A nanobody against an Avibacterium HI0074 family protein

The surface this nanobody covers is mostly helical, with loops at its margins, and mixes aromatic and aliphatic side chains with polar and charged ones. It belongs to an HI0074 family nucleotidyltransferase substrate binding protein from Avibacterium. All structures and binding effects described here are computed from modelled complexes, not measured.

The target sequence is: MKQEIRWQQRLQNYQRAFTQLTEFVQQPKLNKFEQQGLVQCFEYNYELAWRVMKDYLNYQGVSDIQGSRDAIRKAFNIGLIDDGQAWLDMVDDRILSVHSYNESTVNQIIEKIYRIYYPLFGQFEQKMVALCQENLA

The starting nanobody is: QVQLQESGGGLVQPGGSLRLSCAASGFLEDFKFMYWVRQAPEKGLEWVSTINLKGDITYYKDSVKGRFTVSRDNAKNTLYLQMNSLKPEDAAQYYCARAIYSSNSSNYRGQGTQVTVSS

In silico complex, binder last:
Amino acid sequence: MKQEIRWQQRLQNYQRAFTQLTEFVQQPKLNKFEQQGLVQCFEYNYELAWRVMKDYLNYQGVSDIQGSRDAIRKAFNIGLIDDGQAWLDMVDDRILSVHSYNESTVNQIIEKIYRIYYPLFGQFEQKMVALCQENLA
Amino acid sequence: QVQLQESGGGLVQPGGSLRLSCAASGFLEDFKFMYWVRQAPEKGLEWVSTINLKGDITYYKDSVKGRFTVSRDNAKNTLYLQMNSLKPEDAAQYYCARAIYSSNSSNYRGQGTQVTVSS
């Protein structure tokens, strides 16, 4: 009777992506190819994160979610995430990572991944896992 | 392997202050960034603050900005978290960590130190 819930299925993919991001963060030093991998892993974590937010909001009866910024704002409004502005800044850096590959810009994005975005992804993972466990109880 | 040990927790009244320490047995310089995280009994791990290798780049969760200050002393191989204006919602086990993911906790964080805030 009970089907796997869409946001919980996507959370599993998010958790795998977050594990990979953690492995990059744990490396003491990254060469230039590994730095490209870190950025791509960040991009994938970002895409899965806001899609988990969207799927969860849809499950809660919220419709008409118009892209990642809308998903993030609505997730913040219901307390699914904290630090809403930092999440919105992540949208801008995700766009920048696709359109600009000069070394200075890439290094700035990498620094923010370590400083800001990786912690936010970890906090989101823990929040959604806790919600998943409540549904099973 | 770098081992981490937190200390400085205790019982304080709301509005009080505590200074947490995180001593490393290896070189903290091997890590580009270190994190403070916390866990309340009914909740998962919550990221609190970030500090880089030099200690000149820091970042804080919004709910603690202006109240908490992260710092480090490389000569002593120690991280600090100065917590001011403590609130009941700050009560938790506090950890310093190399990573925020919880699946392999003994390699990524210490055993933690308890902060209790009671009126």
């Amino acid at each position: 009777m009970k089907q796997e819930i869409r946001w919980q299925q996507r959370l599993q993919n998010y958790q795998r992506a977050f594990t990979q991001l953690t492995e990059f963060v744990q490396q003491p030093k990254l060469n230039k190819f590994e730095q490209q991998g870190l950025v791509q892993c960040f991009e994938y974590n970002y895409e899965l994160a806001w899609r988990v937010m969207k799927d969860y909001l849809n499950y809660q009866g919220v419709s008409d979610i118009q892209g990642s910024r809308d998903a993030i704002r609505k997730a913040f409004n219901i307390g699914l995430i904290d630090d809403g502005q930092a999440w919105l800044d992540m949208v801008d850096d995700r766009i920048l990572s696709v359109h600009s590959y000069n070394e200075s810009t890439v290094n700035q994005i990498i620094e923010k991944i370590y400083r800001i975005y990786y912690p936010l992804f970890g906090q989101f993972e823990q929040k959604m896992v806790a919600l998943c466990q409540e549904n099973l109880a | 392997q770098v081992q981490l040990q937190e200390s400085g927790g205790g019982l304080v009244q709301p509005g009080g202050s505590l200074r947490l320490s995180c001593a490393a047995s290896g070189f903290l310089e091997d890590f580009k960034f270190m994190y403070w995280v916390r866990q309340a009994p009914e909740k998962g791990l919550e990221w609190v603050s970030t500090i880089n290798l030099k200690g000149d780049i820091t970042y804080y969760k919004d709910s603690v900005k202006g109240r908490f200050t992260v710092s480090r002393d490389n000569a002593k191989n120690t991280l600090y978290l100065q917590m001011n204006s403590l609130k009941p919602e700050d009560a938790a086990q506090y950890y310093c960590a190399r990573a925020i993911y919880s699946s392999n906790s003994s390699n990524y964080r210490g055993q933690g130190t308890q902060v209790t805030v009671s009126s």

Residues are numbered sequentially along each chain, not by an antibody convention. In the starting model, the binder's CDR1 and CDR2 loops meet the target around E111, Y114 and R115, while CDR3 reaches target T22, Q26, Y118 and P119. The framework also takes part, meeting target P119, Q123, Q126 and the acidic loop residues D82 and D83. Each candidate is made from the best design so far and compared with it.

The first candidate, N107G, leaves predicted binding about the same. This CDR3 position has no consistent contact with the target as either asparagine or glycine, so the amide side chain appears dispensable. The edit is not kept.

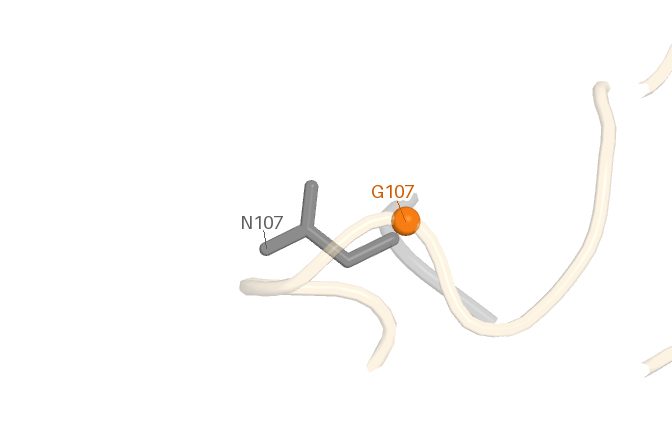
Close-up of N107G, with the old side chain gray and the new one orange; target residues, blue in these views, are too distant to be drawn here. Throughout, dashed lines are the polar contacts of just the one model drawn; some don't hold up in repeat predictions, and the text doesn't count them.

F33P, in CDR1, brings a large predicted loss. The binder's phenylalanine rests against target E111, Y114 and R115, whereas with proline the model cannot place the nanobody reliably. Proline removes the aromatic ring and restricts the backbone, and either change could be responsible.

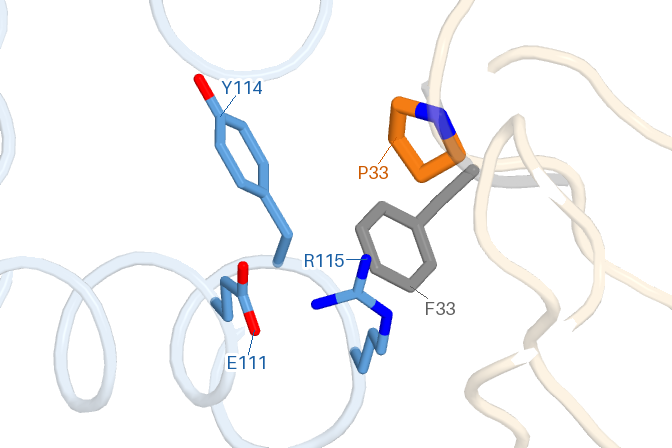
Close-up of F33P with target E111, Y114 and R115.

With F33I, the nanobody is predicted to bind far worse. Again no dependable arrangement emerges to replace the ring's contacts with target E111, Y114 and R115. Isoleucine is hydrophobic but branches close to the backbone, which suggests that the site depends on shape as well as nonpolar character.

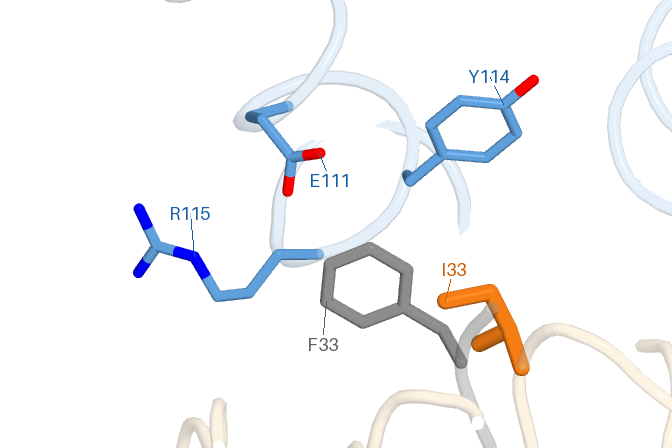
Close-up of F33I with target E111, Y114 and R115.

N104G, in CDR3, gives a predicted gain and is carried forward. Neither asparagine nor glycine makes lasting contact with the target here. Elsewhere, binder F31 gains contact with target Q27 and binder R98 gains a hydrogen bond to target Q26, while the salt bridge from binder K61 to target D82 disappears. Glycine allows backbone angles that most residues resist and may let the loop settle more comfortably, but direct contacts do not explain the result.

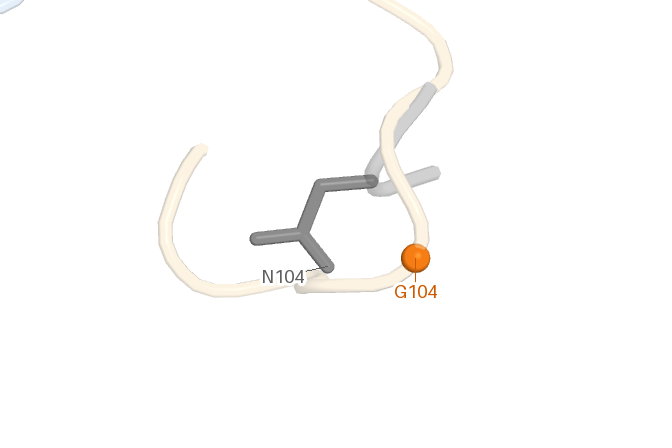
Close-up of N104G, with no target residue near enough to be drawn.

Y101R is expected to hurt relative to the N104G design. This CDR3 tyrosine hydrogen bonds to target T19 and lies against T22. Arginine keeps both interactions, adds packing with target F18 and T19, and forms a salt bridge to E125. Other contacts appear around target G122, Q123 and Q126, but binder F31 leaves target Q27 and P28, and binder Y35 leaves target V25. The gains on one side may not repay the losses on the other, particularly as a charged group must shed water to pair.

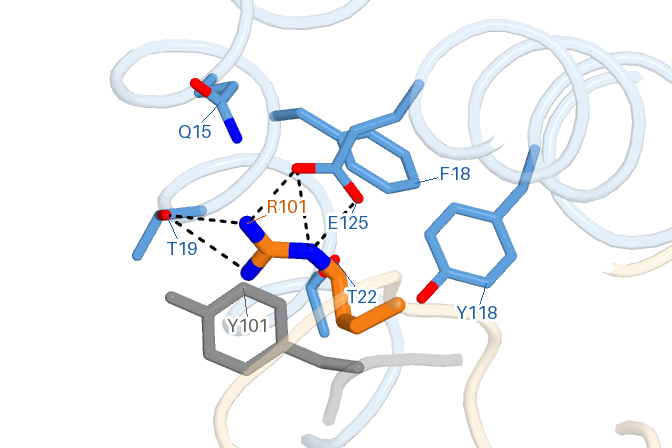
Close-up of Y101R with target residues including F18, T19, T22 and E125.

Predicted binding is far weaker with F33L. The phenylalanine's fit against target E111, Y114 and R115 gives way to a complex whose geometry is uncertain. Leucine branches farther from the backbone than isoleucine does, so early branching cannot be the whole difficulty at this position. Loss of the broad, flat ring is the likelier common cause.

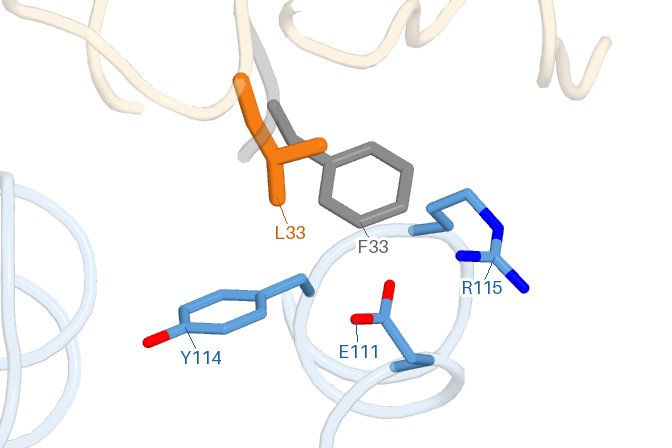
Close-up of F33L with target E111, Y114 and R115.

I100V, in CDR3, produces a large predicted loss. The binder's isoleucine covers target Y118 and P119 while its backbone hydrogen bonds to Y118. Valine, one carbon smaller, retains the hydrogen bond and the tyrosine contact but no longer reaches the proline. Contacts also shift elsewhere, but the simplest inference is that this nonpolar patch needs a side chain long enough to span both rings.

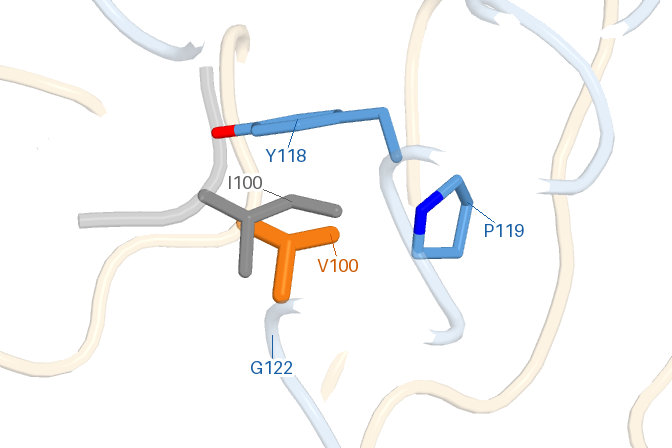
Close-up of I100V with target Y118, P119 and G122.

The A99Y candidate is less likely to bind, by the model. Alanine at this CDR3 position touches target Q26, and tyrosine extends to target T22 and Y118 as well. Some polar contacts form elsewhere, but binder F31, Y35 and W47 lose their respective contacts with target Q27, V25 and Q123. The bulky ring may win its extra surface by shifting how the rest of the nanobody sits.

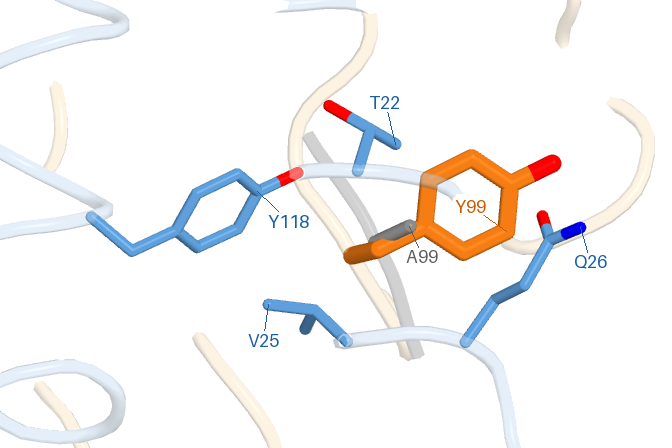
Close-up of A99Y with target T22, V25, Q26 and Y118.

I100W is expected to hurt greatly. Where isoleucine fits against target Y118 and P119, tryptophan leaves the model without a trustworthy placement for the binder. Its rigid double ring is plausibly too large for the space, so added hydrophobic area is no substitute for fit.

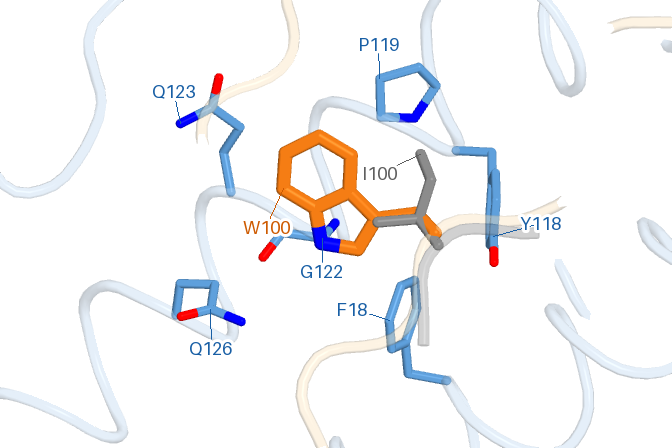
Close-up of I100W with target F18, Y118, P119, G122, Q123 and Q126.

A99S weakens predicted binding. Serine replaces alanine's simple contact with target Q26 by a hydrogen bond, but binder R98 loses its own hydrogen bond to that residue. Binder Y101 also moves from target T22 toward Y118, G122 and Q126. The hydroxyl thus seems to trade one bond for another while rearranging CDR3.

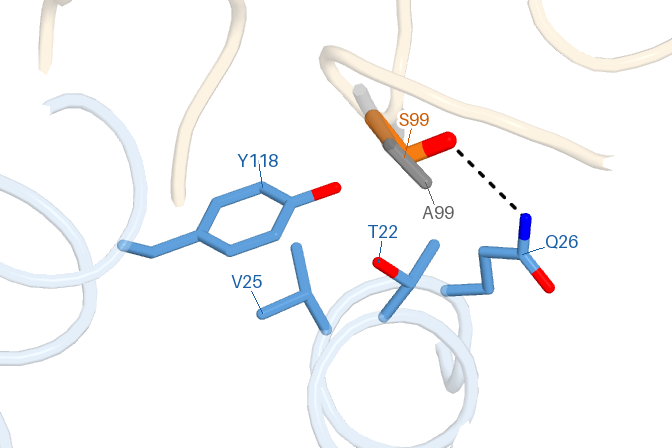
Close-up of A99S with target T22, V25, Q26 and Y118.

A99M also brings a predicted loss. Methionine keeps the contact with target Q26 and adds T22. Although some polar contacts appear elsewhere, binder Y35 parts from target V25, and binder Y59 and R98 lose hydrogen bonds to target D83 and Q26, respectively. Aromatic, polar and flexible nonpolar replacements all fare worse than alanine, suggesting that its small size suits the position.

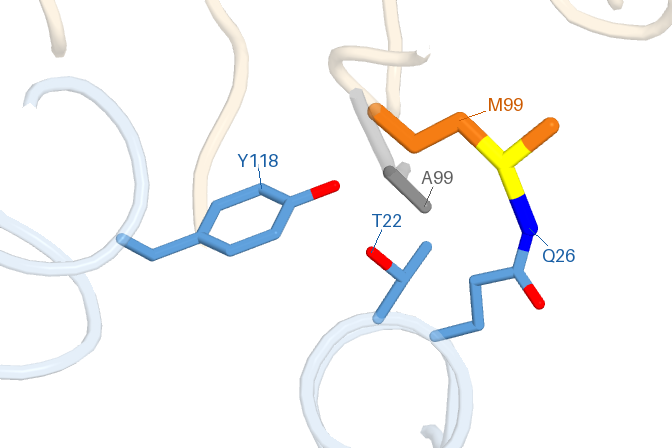
Close-up of A99M with target T22, Q26 and Y118.

I57N, in CDR2, gives a large predicted gain, making N104G+I57N the best design so far. Both the old and new side chains lie against target R115. Binder Y59 gains contact with target L120 and binder D62 with target D82, while the F31 and R98 contacts that the binder acquired with N104G are lost. A polar amide may suit the charged surroundings of target R115 and E111 better than a hydrocarbon does. Asparagine shows no new hydrogen bond, however, and the contacts do not fully explain so large an effect.

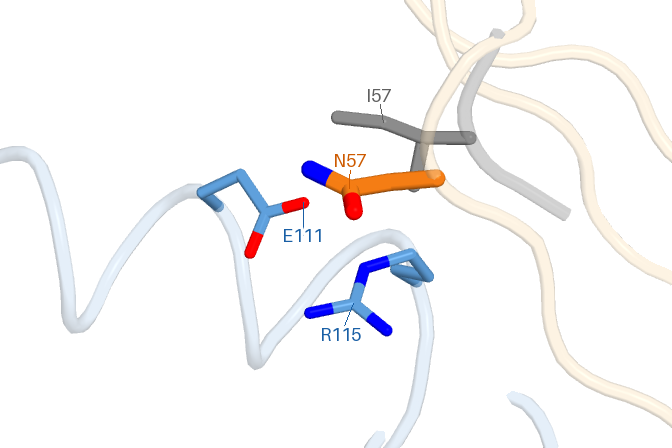
Close-up of I57N with target E111 and R115.

Added to N104G+I57N, I100T makes predicted binding far weaker. Isoleucine spans target Y118 and P119, but the threonine variant has no reliable bound arrangement. Threonine is shorter and carries a hydroxyl, so it probably lacks both the reach and the nonpolar surface that this patch favors.

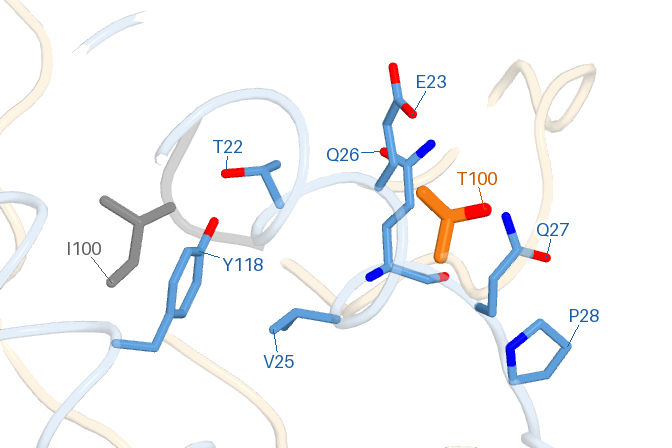
Close-up of I100T, laid onto the earlier design's pose, with target residues including T22, V25, Q26 and Y118.

The F31K candidate is predicted to bind far worse. This CDR1 phenylalanine sits against target P28, a common pairing of an aromatic face with a proline ring. Lysine gives that up and only grazes target Q26. New hydrogen bonds form elsewhere, but binder Y35 loses target V25, binder Y59 loses target L120 and its hydrogen bond to D83, and binder E46 approaches the similarly charged target D82. The ring may therefore help to seat the whole nanobody.

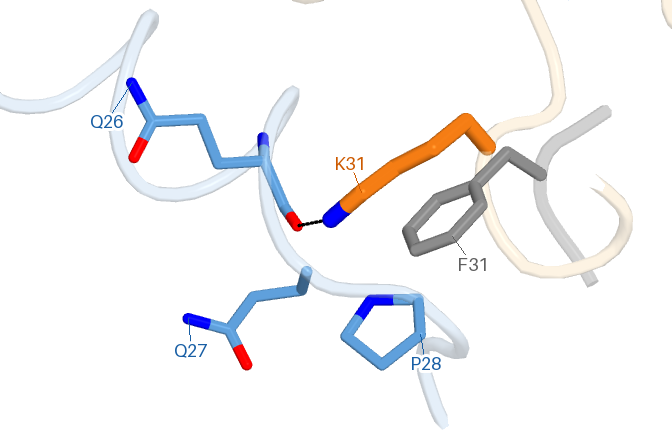
Close-up of F31K with target Q26, Q27 and P28.

Y59D, in CDR2, causes a large predicted loss. Tyrosine hydrogen bonds to target D83 and lies among D83, R115, I116 and L120. Aspartate stays against target R115 and I116 and forms a salt bridge with the arginine, but reaches neither D83 nor L120. The charge pair apparently cannot replace a long ring that links the acidic loop to the helix, and extra negative charge near that loop may add to the cost.

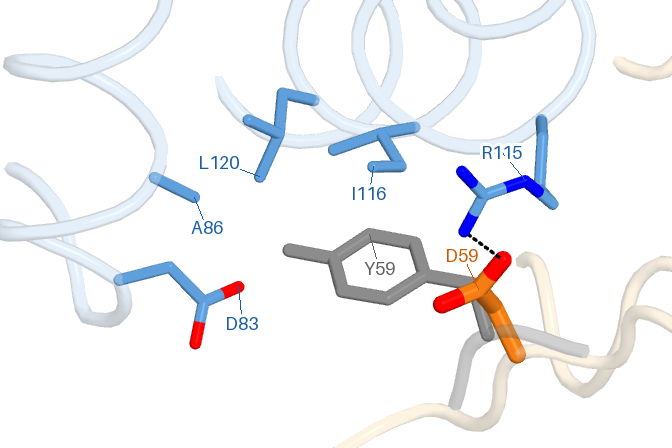
Close-up of Y59D with target D83, A86, R115, I116 and L120.

I100A leaves the nanobody much less likely to bind, by the model. Alanine still touches target Y118 but loses isoleucine's contact with P119, and the backbone hydrogen bond to Y118 now comes from binder Y101 instead. As with valine, the shorter side chain misses the proline, which supports the inference that reach matters here.

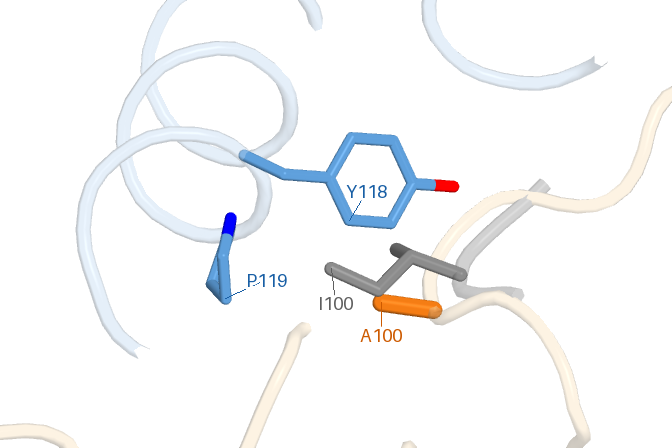
Close-up of I100A with target Y118 and P119.

Predicted binding is essentially unchanged by D30S, and the edit is not kept. Aspartate and serine each make only glancing contact with target P28. Neither the charge nor the exact shape of this CDR1 side chain appears to matter much.

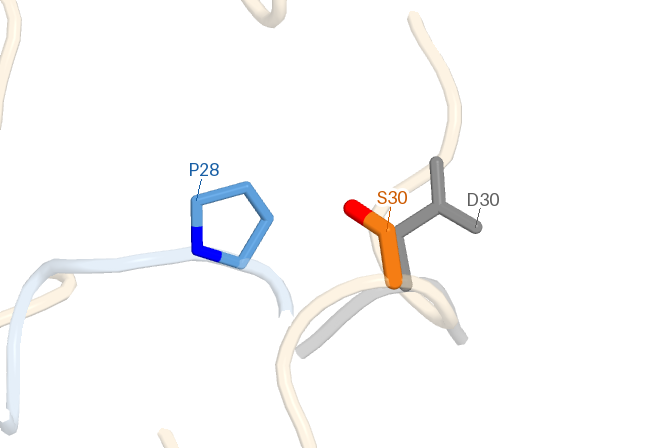
Close-up of D30S with target P28.

F33V is expected to hurt. Valine keeps the contacts with target Y114 and R115 but loses E111, while binder K32 comes against target Y114. The smaller side chain seems to cover only part of the ring's footprint. The loss is milder than for the other edits at this position, but only this one is made in the presence of I57N, so valine is not necessarily the better substitute.

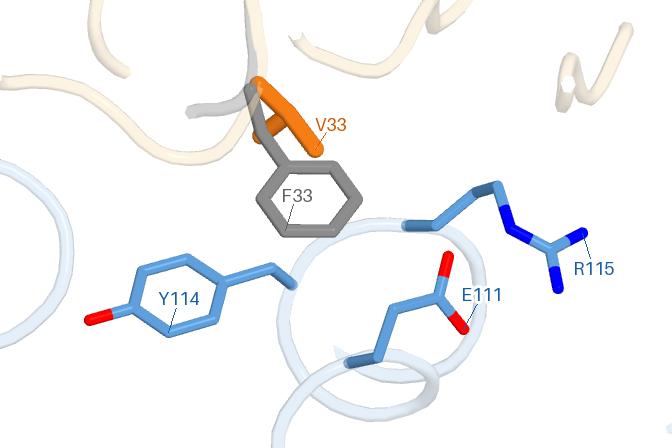
Close-up of F33V with target E111, Y114 and R115.

The best design overall is N104G+I57N, which is predicted to bind far better than the starting nanobody and has a confidently modelled interface.

Its sequence is: QVQLQESGGGLVQPGGSLRLSCAASGFLEDFKFMYWVRQAPEKGLEWVSTINLKGDNTYYKDSVKGRFTVSRDNAKNTLYLQMNSLKPEDAAQYYCARAIYSSGSSNYRGQGTQVTVSS

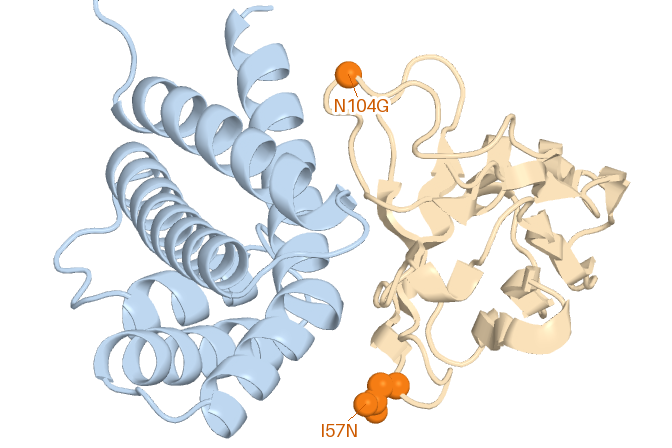
The whole final complex, with the target pale blue, the binder pale orange and the side chains changed by N104G+I57N as orange spheres.

The predictions favor a binder that covers the target helix from E111 to L120 with well-fitted aromatic and aliphatic side chains. On the binder, that means phenylalanine at 33 against target E111, Y114 and R115, isoleucine at 100 across target Y118 and P119, and tyrosine at 59 between the helix and target D83. Beside this core, they favor the ring of binder F31 on target P28 and a small alanine at binder position 99 next to target Q26. Binder Y35, L45, W47, T50, D62 and K65 also contact the target, K65 through a salt bridge to target D83, but no edit tests them.

The predicted gains come from a polar asparagine at binder position 57 and a glycine at 104, away from direct contact, while positions 30 and 107 tolerate the edits tried. The predictions disfavor removing the rings at binder positions 31, 33 and 59, making 100 shorter, bulkier or polar, enlarging 99, and placing arginine at 101. On this surface, they favor preserving the existing fit over adding a salt bridge or hydrogen bond at its expense.